# Antibody substitutions on the strand surface of VirB7

The binder, an antibody Fv, covers a set of β-strands and adjoining loops on VirB7, a putative lipoprotein of a bacterial type IV secretion system. This surface mixes nonpolar side chains with polar groups available for hydrogen bonding.

Target: MKKRYLIITVLILLLSGCNKVTKENYDKIESGMSYNEVVEVLGKPKGCSETLGISNCEWKNDDAMIAITFISNQVTIAVAHGLK

Starting design: VH: EVQLQESGPSLVKPSQTLSLTCSVTGDSKKNNFWSWIRKFPGNKLEYMGYIIQNGNTNYHPSLKSRISITRDTSKNQYYLQLNSVTTEDTATYYCARLILDYWGQGTSVTVSS VL: DIVLTQSPATLSVTPGDSVSLSCRASQSVRYALHWYQQKSHESPRLLIKYASTRESGIPSRFSGSGSGTDFTLSINSVETEDFGMYFCQQFNAHPFTFGGGTKLEIK

The predicted pose of the binder on its target:
Amino acid sequence: MKKRYLIITVLILLLSGCNKVTKENYDKIESGMSYNEVVEVLGKPKGCSETLGISNCEWKNDDAMIAITFISNQVTIAVAHGLK
Amino acid sequence: EVQLQESGPSLVKPSQTLSLTCSVTGDSKKNNFWSWIRKFPGNKLEYMGYIIQNGNTNYHPSLKSRISITRDTSKNQYYLQLNSVTTEDTATYYCARLILDYWGQGTSVTVSS
Amino acid sequence: DIVLTQSPATLSVTPGDSVSLSCRASQSVRYALHWYQQKSHESPRLLIKYASTRESGIPSRFSGSGSGTDFTLSINSVETEDFGMYFCQQFNAHPFTFGGGTKLEIK
Repeated sequence: MKKRYLIITVLILLLSGCNKVTKENYDKIESGMSYNEVVEVLGKPKGCSETLGISNCEWKNDDAMIAITFISNQVTIAVAHGLK
Repeated sequence: EVQLQESGPSLVKPSQTLSLTCSVTGDSKKNNFWSWIRKFPGNKLEYMGYIIQNGNTNYHPSLKSRISITRDTSKNQYYLQLNSVTTEDTATYYCARLILDYWGQGTSVTVSS
Repeated sequence: DIVLTQSPATLSVTPGDSVSLSCRASQSVRYALHWYQQKSHESPRLLIKYASTRESGIPSRFSGSGSGTDFTLSINSVETEDFGMYFCQQFNAHPFTFGGGTKLEIK
């Protein structure tokens, strides 16, 4: 009985954490963070456009969006819209 | 605060090389890359190119054969060299931070005989 | 090259009017569109980044909207210091490009 409730609770928490495009996670993004550090917080981006030394990446879930510009693998601009 | 100042000649003859200097003051070395932009008569802006932290450059394709952007990090100076100029290179030249949030005052350059 | 088309080319208004300036991209730039103001004898000033985020110190009467190919800069209750040129700029793909500008002038 106890182990079964714990397993269900852990699964529910894992499923509820699937949306990473949130205000809580956006507030963890700081200037100077690397791409990999951001991916640890937000997951993989929907897409990025690449130019020498510049990466413009977008995370999107429903109406929520986070856009980040990385210059030399460091967060330089981060903006968001529609976060919950 | 970051401040940028362009310097160089205001008049250059056709076929010569235009050389401009961007002097950067303030705490600008961290996460900062520098761009050259020019504004033609008639208010047309062109993003000429930029230089990143490791010294690599990216140039507008129409300028690639004539342009050079270089730096002296010990002086915190960034340089534009544009070879074989014509009257069509007459413009106001700006240096700016890569994301264009800080701009220099601009320097007017006329290419004329 | 991504072409940005701004309209109108000139907008004549009285202080206190509200206006909208258009920028249309030849292909999607997602949210990587920025707005600049340039007054006479000054350098361009960043107003709006990523389509709708005001730069620090920019008055709240300025707002931006849009994504993809269609973008709008709105100025609610134009003040006398707002007259000058307005440019959009895409930062999505090299070469980065600017729109042709909209001149905001007093009627």

Numbering is sequential along each chain. Initially, the heavy chain covers target Leu52, Ile54 and Ile71, while the light chain reaches Asn56, Met65, Ala67 and Val79. None of these antibodies has been made or assayed, so all structures and outcomes are predictions.

## Candidate 1

Heavy-chain p.Gln53Tyr, p.Asn58Gly and p.Ile99Val together score below the starting design. Tyr53 gains contact with target Ser72, but Gly58 almost loses target Leu52, and the shorter Val99 keeps Ile77 while giving up Thr76. The lost packing may outweigh the gain.

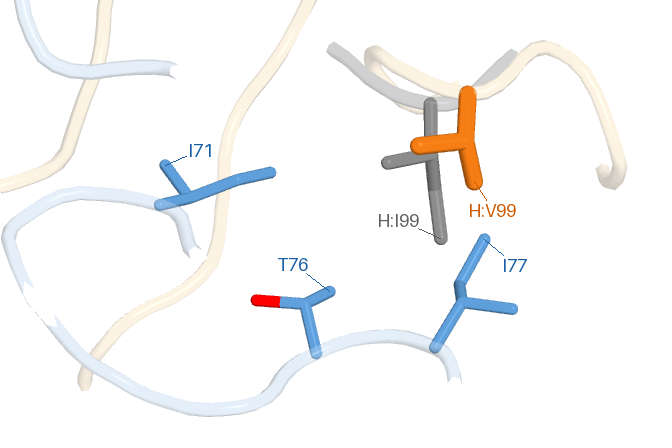
Heavy-chain p.Ile99Val beside target Ile71, Thr76 and Ile77, with the old side chain gray, the new one orange and the target blue. These views use one predicted model apiece and draw its polar contacts as dashes; the description keeps to bonds found in a majority of the models.

## Candidate 2

Light-chain p.Thr53Phe scores above the starting design and is carried forward. At this CDR-L2 position, threonine reaches only target Val79, whereas phenylalanine also covers Met65, Ala80 and His81. Burying this largely nonpolar patch apparently more than repays the lost hydrogen bond between light-chain Ser52 and target His81.

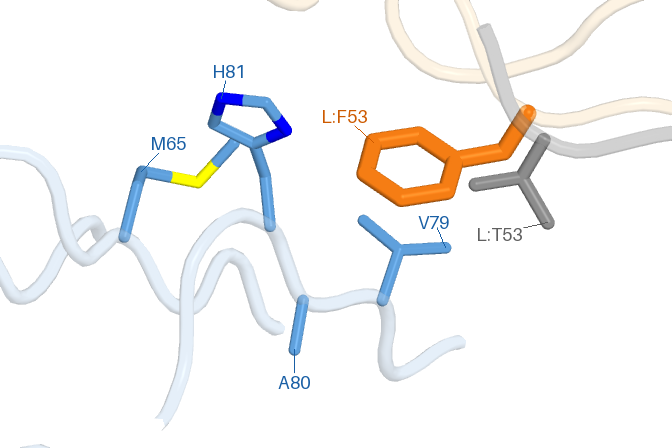
Light-chain p.Thr53Phe with target Met65, Val79, Ala80 and His81.

## Candidate 3

Heavy-chain p.Phe33Asp with light-chain p.Tyr31Phe and p.Tyr50Phe is computed to be favorable, and all three are kept. Asp33 retains target Ile71 but loses Ser72, while Phe31 keeps Glu58 and Met65. Phe50 still lies against target Ala67, Ile77 and Val79, without the tyrosine's hydrogen bonds to Asn56 and Thr69. A buried hydroxyl may barely repay the cost of shedding its water. Heavy-chain Gln53 also gains a hydrogen bond to target Gln74, and no single change can take the credit.

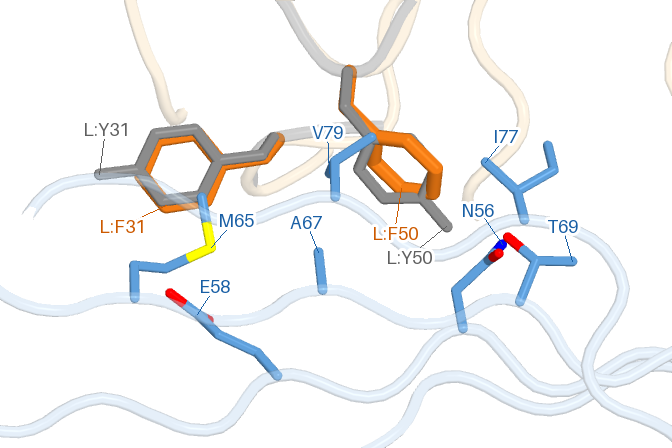
Light-chain p.Tyr50Phe and p.Tyr31Phe with target Asn56, Glu58, Met65, Ala67, Thr69, Ile77 and Val79.

## Candidate 4

Light-chain p.Ala93Ser scores level with the best design so far and is not adopted. Neither residue at this CDR-L3 position makes a lasting target contact, which probably explains the indifference.

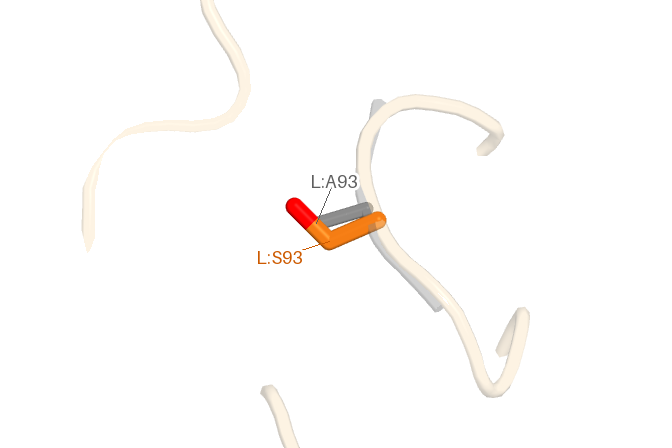
Light-chain p.Ala93Ser, with no target residue near enough to draw.

## Candidate 5

Heavy-chain p.Leu98Val is computed to be about neutral, so leucine stays. Both side chains reach target Ile54 and Ile71 from CDR-H3, suggesting some tolerance of size. New hydrogen bonds from heavy-chain Asp33 and Gln53 to target Ser72 bring no evident benefit.

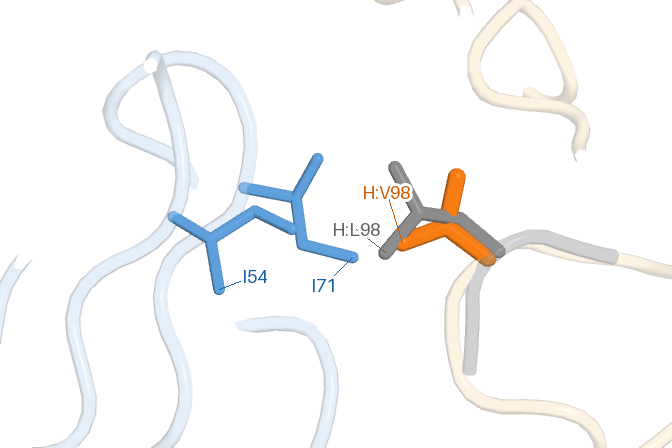
Heavy-chain p.Leu98Val with target Ile54 and Ile71.

## Candidate 6

Combining heavy-chain p.Asp33Ile with light-chain p.Lys49Val and p.Phe50Tyr is computed to be unfavorable. Ile33 keeps target Ile71, while framework Val49 loses the lysine's marginal contact with Ile77 and Val79. Tyr50 restores the hydrogen bonds to target Asn56 and Thr69, but heavy-chain Gln53 loses its bond to Gln74. Restored hydrogen bonds evidently do not guarantee improvement.

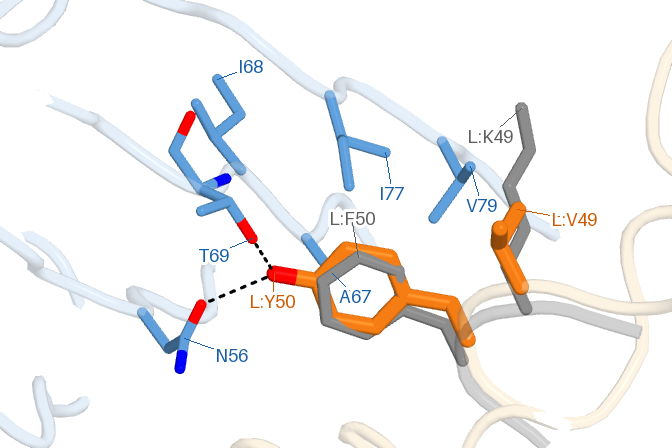
Light-chain p.Phe50Tyr and p.Lys49Val with target Asn56, Ala67, Thr69, Ile77 and Val79.

## Candidate 7

With heavy-chain p.Tyr50Met and light-chain p.Lys49Phe and p.Phe53Glu, the design scores far below the best design so far. Met50 keeps target Ile54 but has no hydroxyl to bond to the Leu52 backbone. Phe49 settles against target Ile77 and Val79, but Glu53 holds only Val79, putting a charge where a ring covered nonpolar surface. Either loss could contribute.

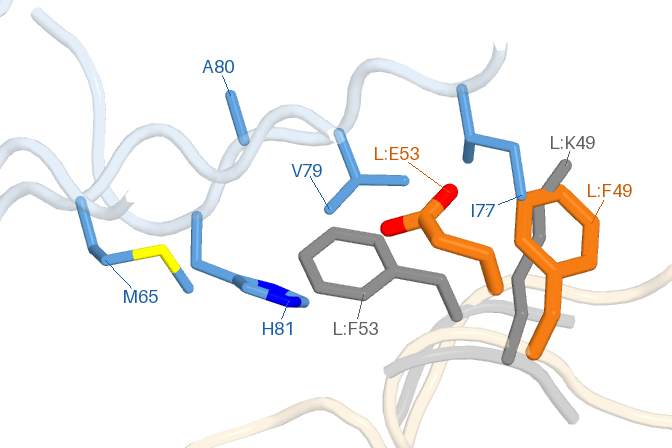
Light-chain p.Phe53Glu and p.Lys49Phe with target Met65, Ile77, Val79, Ala80 and His81.

## Candidate 8

Heavy-chain p.Asp33Phe with light-chain p.Phe50Tyr and p.Phe53Thr is computed to be strongly unfavorable. These reversions recover Phe33's contact with target Ser72 and Tyr50's hydrogen bonds, but Thr53 relinquishes target Met65, Ala80 and His81. Candidate 2 suggests that this uncovered patch explains part of the decline.

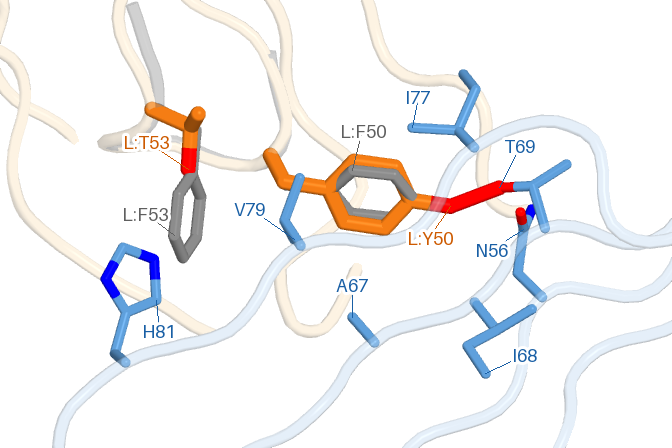
Light-chain p.Phe50Tyr and p.Phe53Thr with target Asn56, Thr69, Val79 and His81.

## Candidate 9

The combination of heavy-chain p.Ile52Ser with light-chain p.Phe50Tyr and p.Phe96Tyr scores far below the best design so far. Beforehand, Ile52 only grazes the target, Phe50 covers Ala67, Ile77 and Val79, and Phe96 meets Thr51 and Ile54. Each substitution adds a hydroxyl, but the variant cannot be placed reliably on the target, so contacts cannot explain the result.

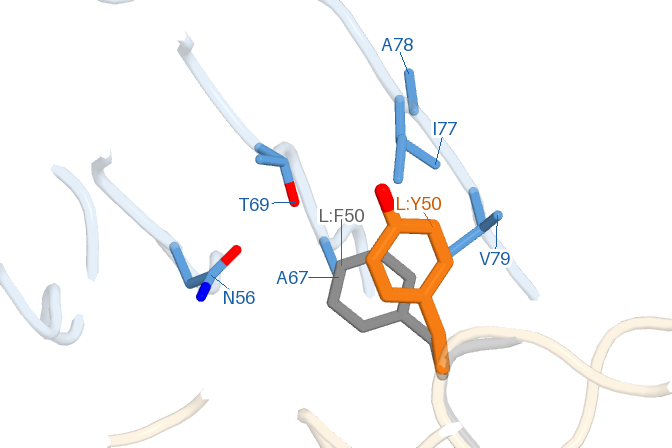
Light-chain p.Phe50Tyr, laid onto the earlier pose, with target Asn56, Ala67, Thr69, Ile77 and Val79.

## Candidate 10

Heavy-chain p.Asn56Glu with light-chain p.Ala32Ser and p.Lys49Ile scores above the best design so far and replaces it. Glu56 rests against target Leu52, which the shorter asparagine only brushed. Ser32 lightly touches target Ser49 as well as Asn56. Ile49, like the lysine, only skims target Ile77 and Val79, though an uncharged residue may suit them better. These small changes do not reveal which substitution helps.

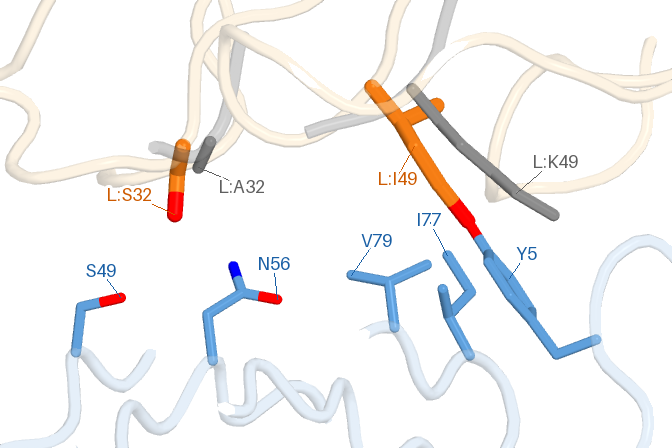
Light-chain p.Lys49Ile and p.Ala32Ser with target Ser49, Asn56, Ile77 and Val79.

## Candidate 11

Heavy-chain p.Ile99Ser and p.Tyr102His with light-chain p.Ser32Thr are computed to be markedly unfavorable. Small, polar Ser99 keeps target Ile77 but loses Thr76, Thr32 presses on Asn56, and position 102 stays out of contact. The antibody shifts, and heavy-chain Tyr50 loses target Leu52 and Ile54. Weaker CDR-H3 packing may contribute.

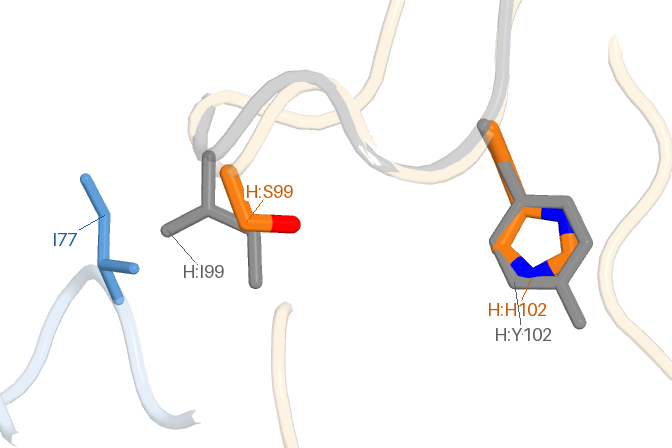
Heavy-chain p.Ile99Ser and p.Tyr102His with target Ile77, the old binder laid onto the new pose.

## Candidate 12

Heavy-chain p.Ile99Ser, now with light-chain p.Phe50Tyr and p.His94Asn, scores below the best design so far. Ser99 again loses target Thr76, while light-chain Tyr50 loses Ile77 without forming hydrogen bonds. Position 94 trades a faint contact with target Thr51 for one with Ile54. The pose moves again, consistent with a role for heavy-chain Ile99 in seating the antibody.

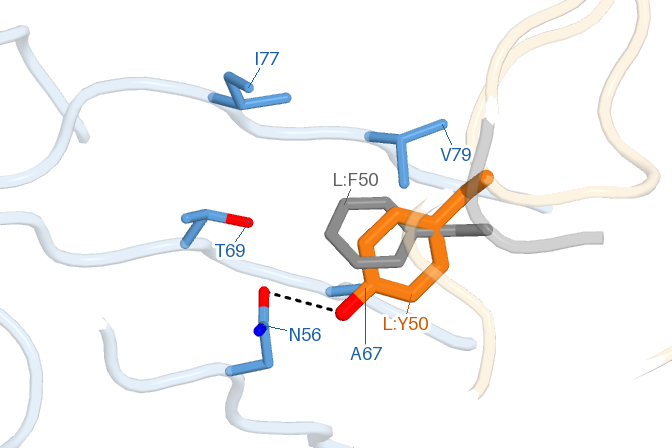
Light-chain p.Phe50Tyr with target Asn56, Ala67, Thr69, Ile77 and Val79.

## Candidate 13

Together, heavy-chain p.Asp33Phe and light-chain p.Ile49Lys and p.Phe50Tyr are computed to be unfavorable. Phe33 regains target Ser72, Lys49 brushes only Ile77, and Tyr50 hydrogen-bonds to Asn56 and Thr69. Meanwhile, light-chain Phe31 loses target Asn56 and Cys57, and heavy-chain Ile99 loses Thr76. The polar gains may come at the expense of neighboring packing.

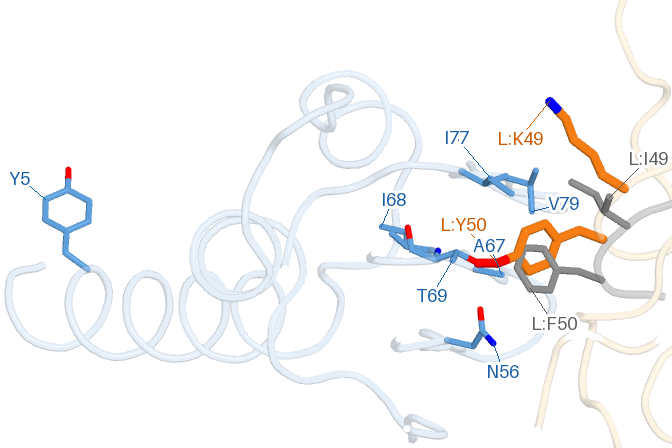
Light-chain p.Phe50Tyr and p.Ile49Lys with target Asn56, Ala67, Thr69, Ile77 and Val79.

## Candidate 14

A design with heavy-chain p.Ile52Leu and light-chain p.Arg30Asn and p.Phe53Ile scores far below the best design so far. The pose changes, with position 52 still peripheral. Asn30 loses the arginine's hydrogen bond to the target Gly47 backbone, and Ile53 retains only Met65 of the ring's patch. Hydrophobicity alone may not replace a broad, flat side chain.

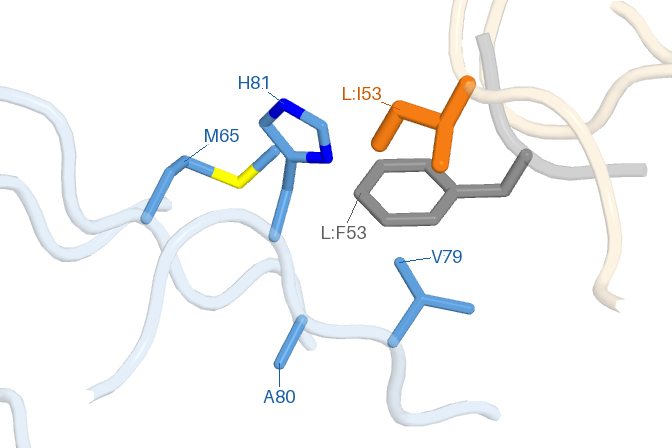
Light-chain p.Phe53Ile with target Met65, Val79, Ala80 and His81.

## Candidate 15

Heavy-chain p.Tyr50Phe with light-chain p.Arg30Tyr and p.Phe53Tyr is computed to be strongly unfavorable. In a displaced pose, heavy-chain Phe50 meets target Ile71, giving up Ile54 and the hydrogen bond to Leu52. Tyr30 exchanges target Gly47 for Ser49, and Tyr53 keeps Met65 and His81 but loses Val79 and Ala80. Removing two bonds to the target backbone may help unseat the antibody.

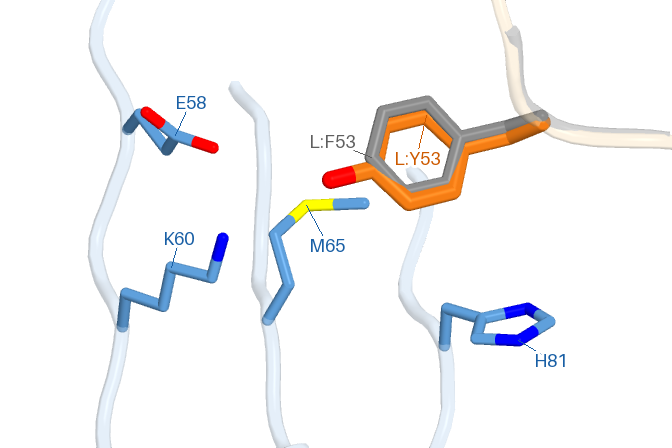
Light-chain p.Phe53Tyr with target Glu58, Lys60, Met65 and His81, the old binder laid onto the new pose.

## The resulting design

Candidate 10 is the best overall and scores far above the start, with a confidently predicted interface. It carries heavy-chain p.Phe33Asp and p.Asn56Glu, and light-chain p.Tyr31Phe, p.Ala32Ser, p.Lys49Ile, p.Tyr50Phe and p.Thr53Phe.

Final design: VH: EVQLQESGPSLVKPSQTLSLTCSVTGDSKKNNDWSWIRKFPGNKLEYMGYIIQNGETNYHPSLKSRISITRDTSKNQYYLQLNSVTTEDTATYYCARLILDYWGQGTSVTVSS VL: DIVLTQSPATLSVTPGDSVSLSCRASQSVRFSLHWYQQKSHESPRLLIIFASFRESGIPSRFSGSGSGTDFTLSINSVETEDFGMYFCQQFNAHPFTFGGGTKLEIK

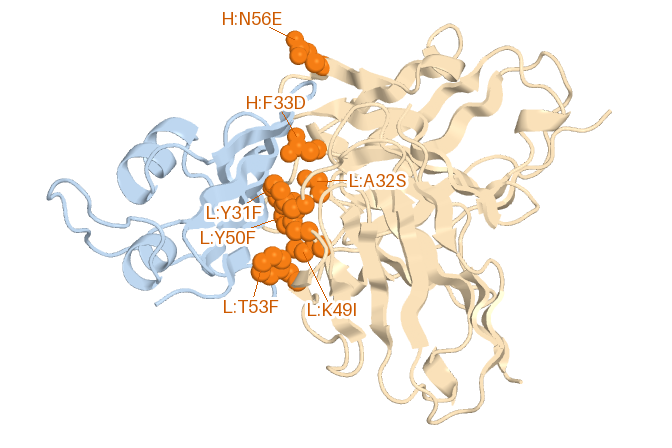
The final complex, with the target pale blue, the binder pale orange and side chains that differ from the start as orange spheres.

## What this target wants

The predictions favor nonpolar rings across the strands. The clearest case is light-chain Phe53 over target Met65, Val79, Ala80 and His81. Light-chain Phe31 and Phe50 extend this cover, although neither substitution is examined alone. On the heavy chain, they favor keeping Ile99 against target Thr76 and Ile77, while position 98 accepts leucine or valine beside Ile54.

Polar groups appear useful where they meet the target backbone, as heavy-chain Tyr50 does at Leu52 and light-chain Arg30 at Gly47. Light-chain Phe91 and Asn92 hydrogen-bond to target Asn56 and Ser49 but are never varied.

On the evidence of mostly combined substitutions, the predictions argue against removing those bonds, shrinking heavy-chain Ile99, replacing light-chain Phe53 or returning a hydroxyl to light-chain position 50.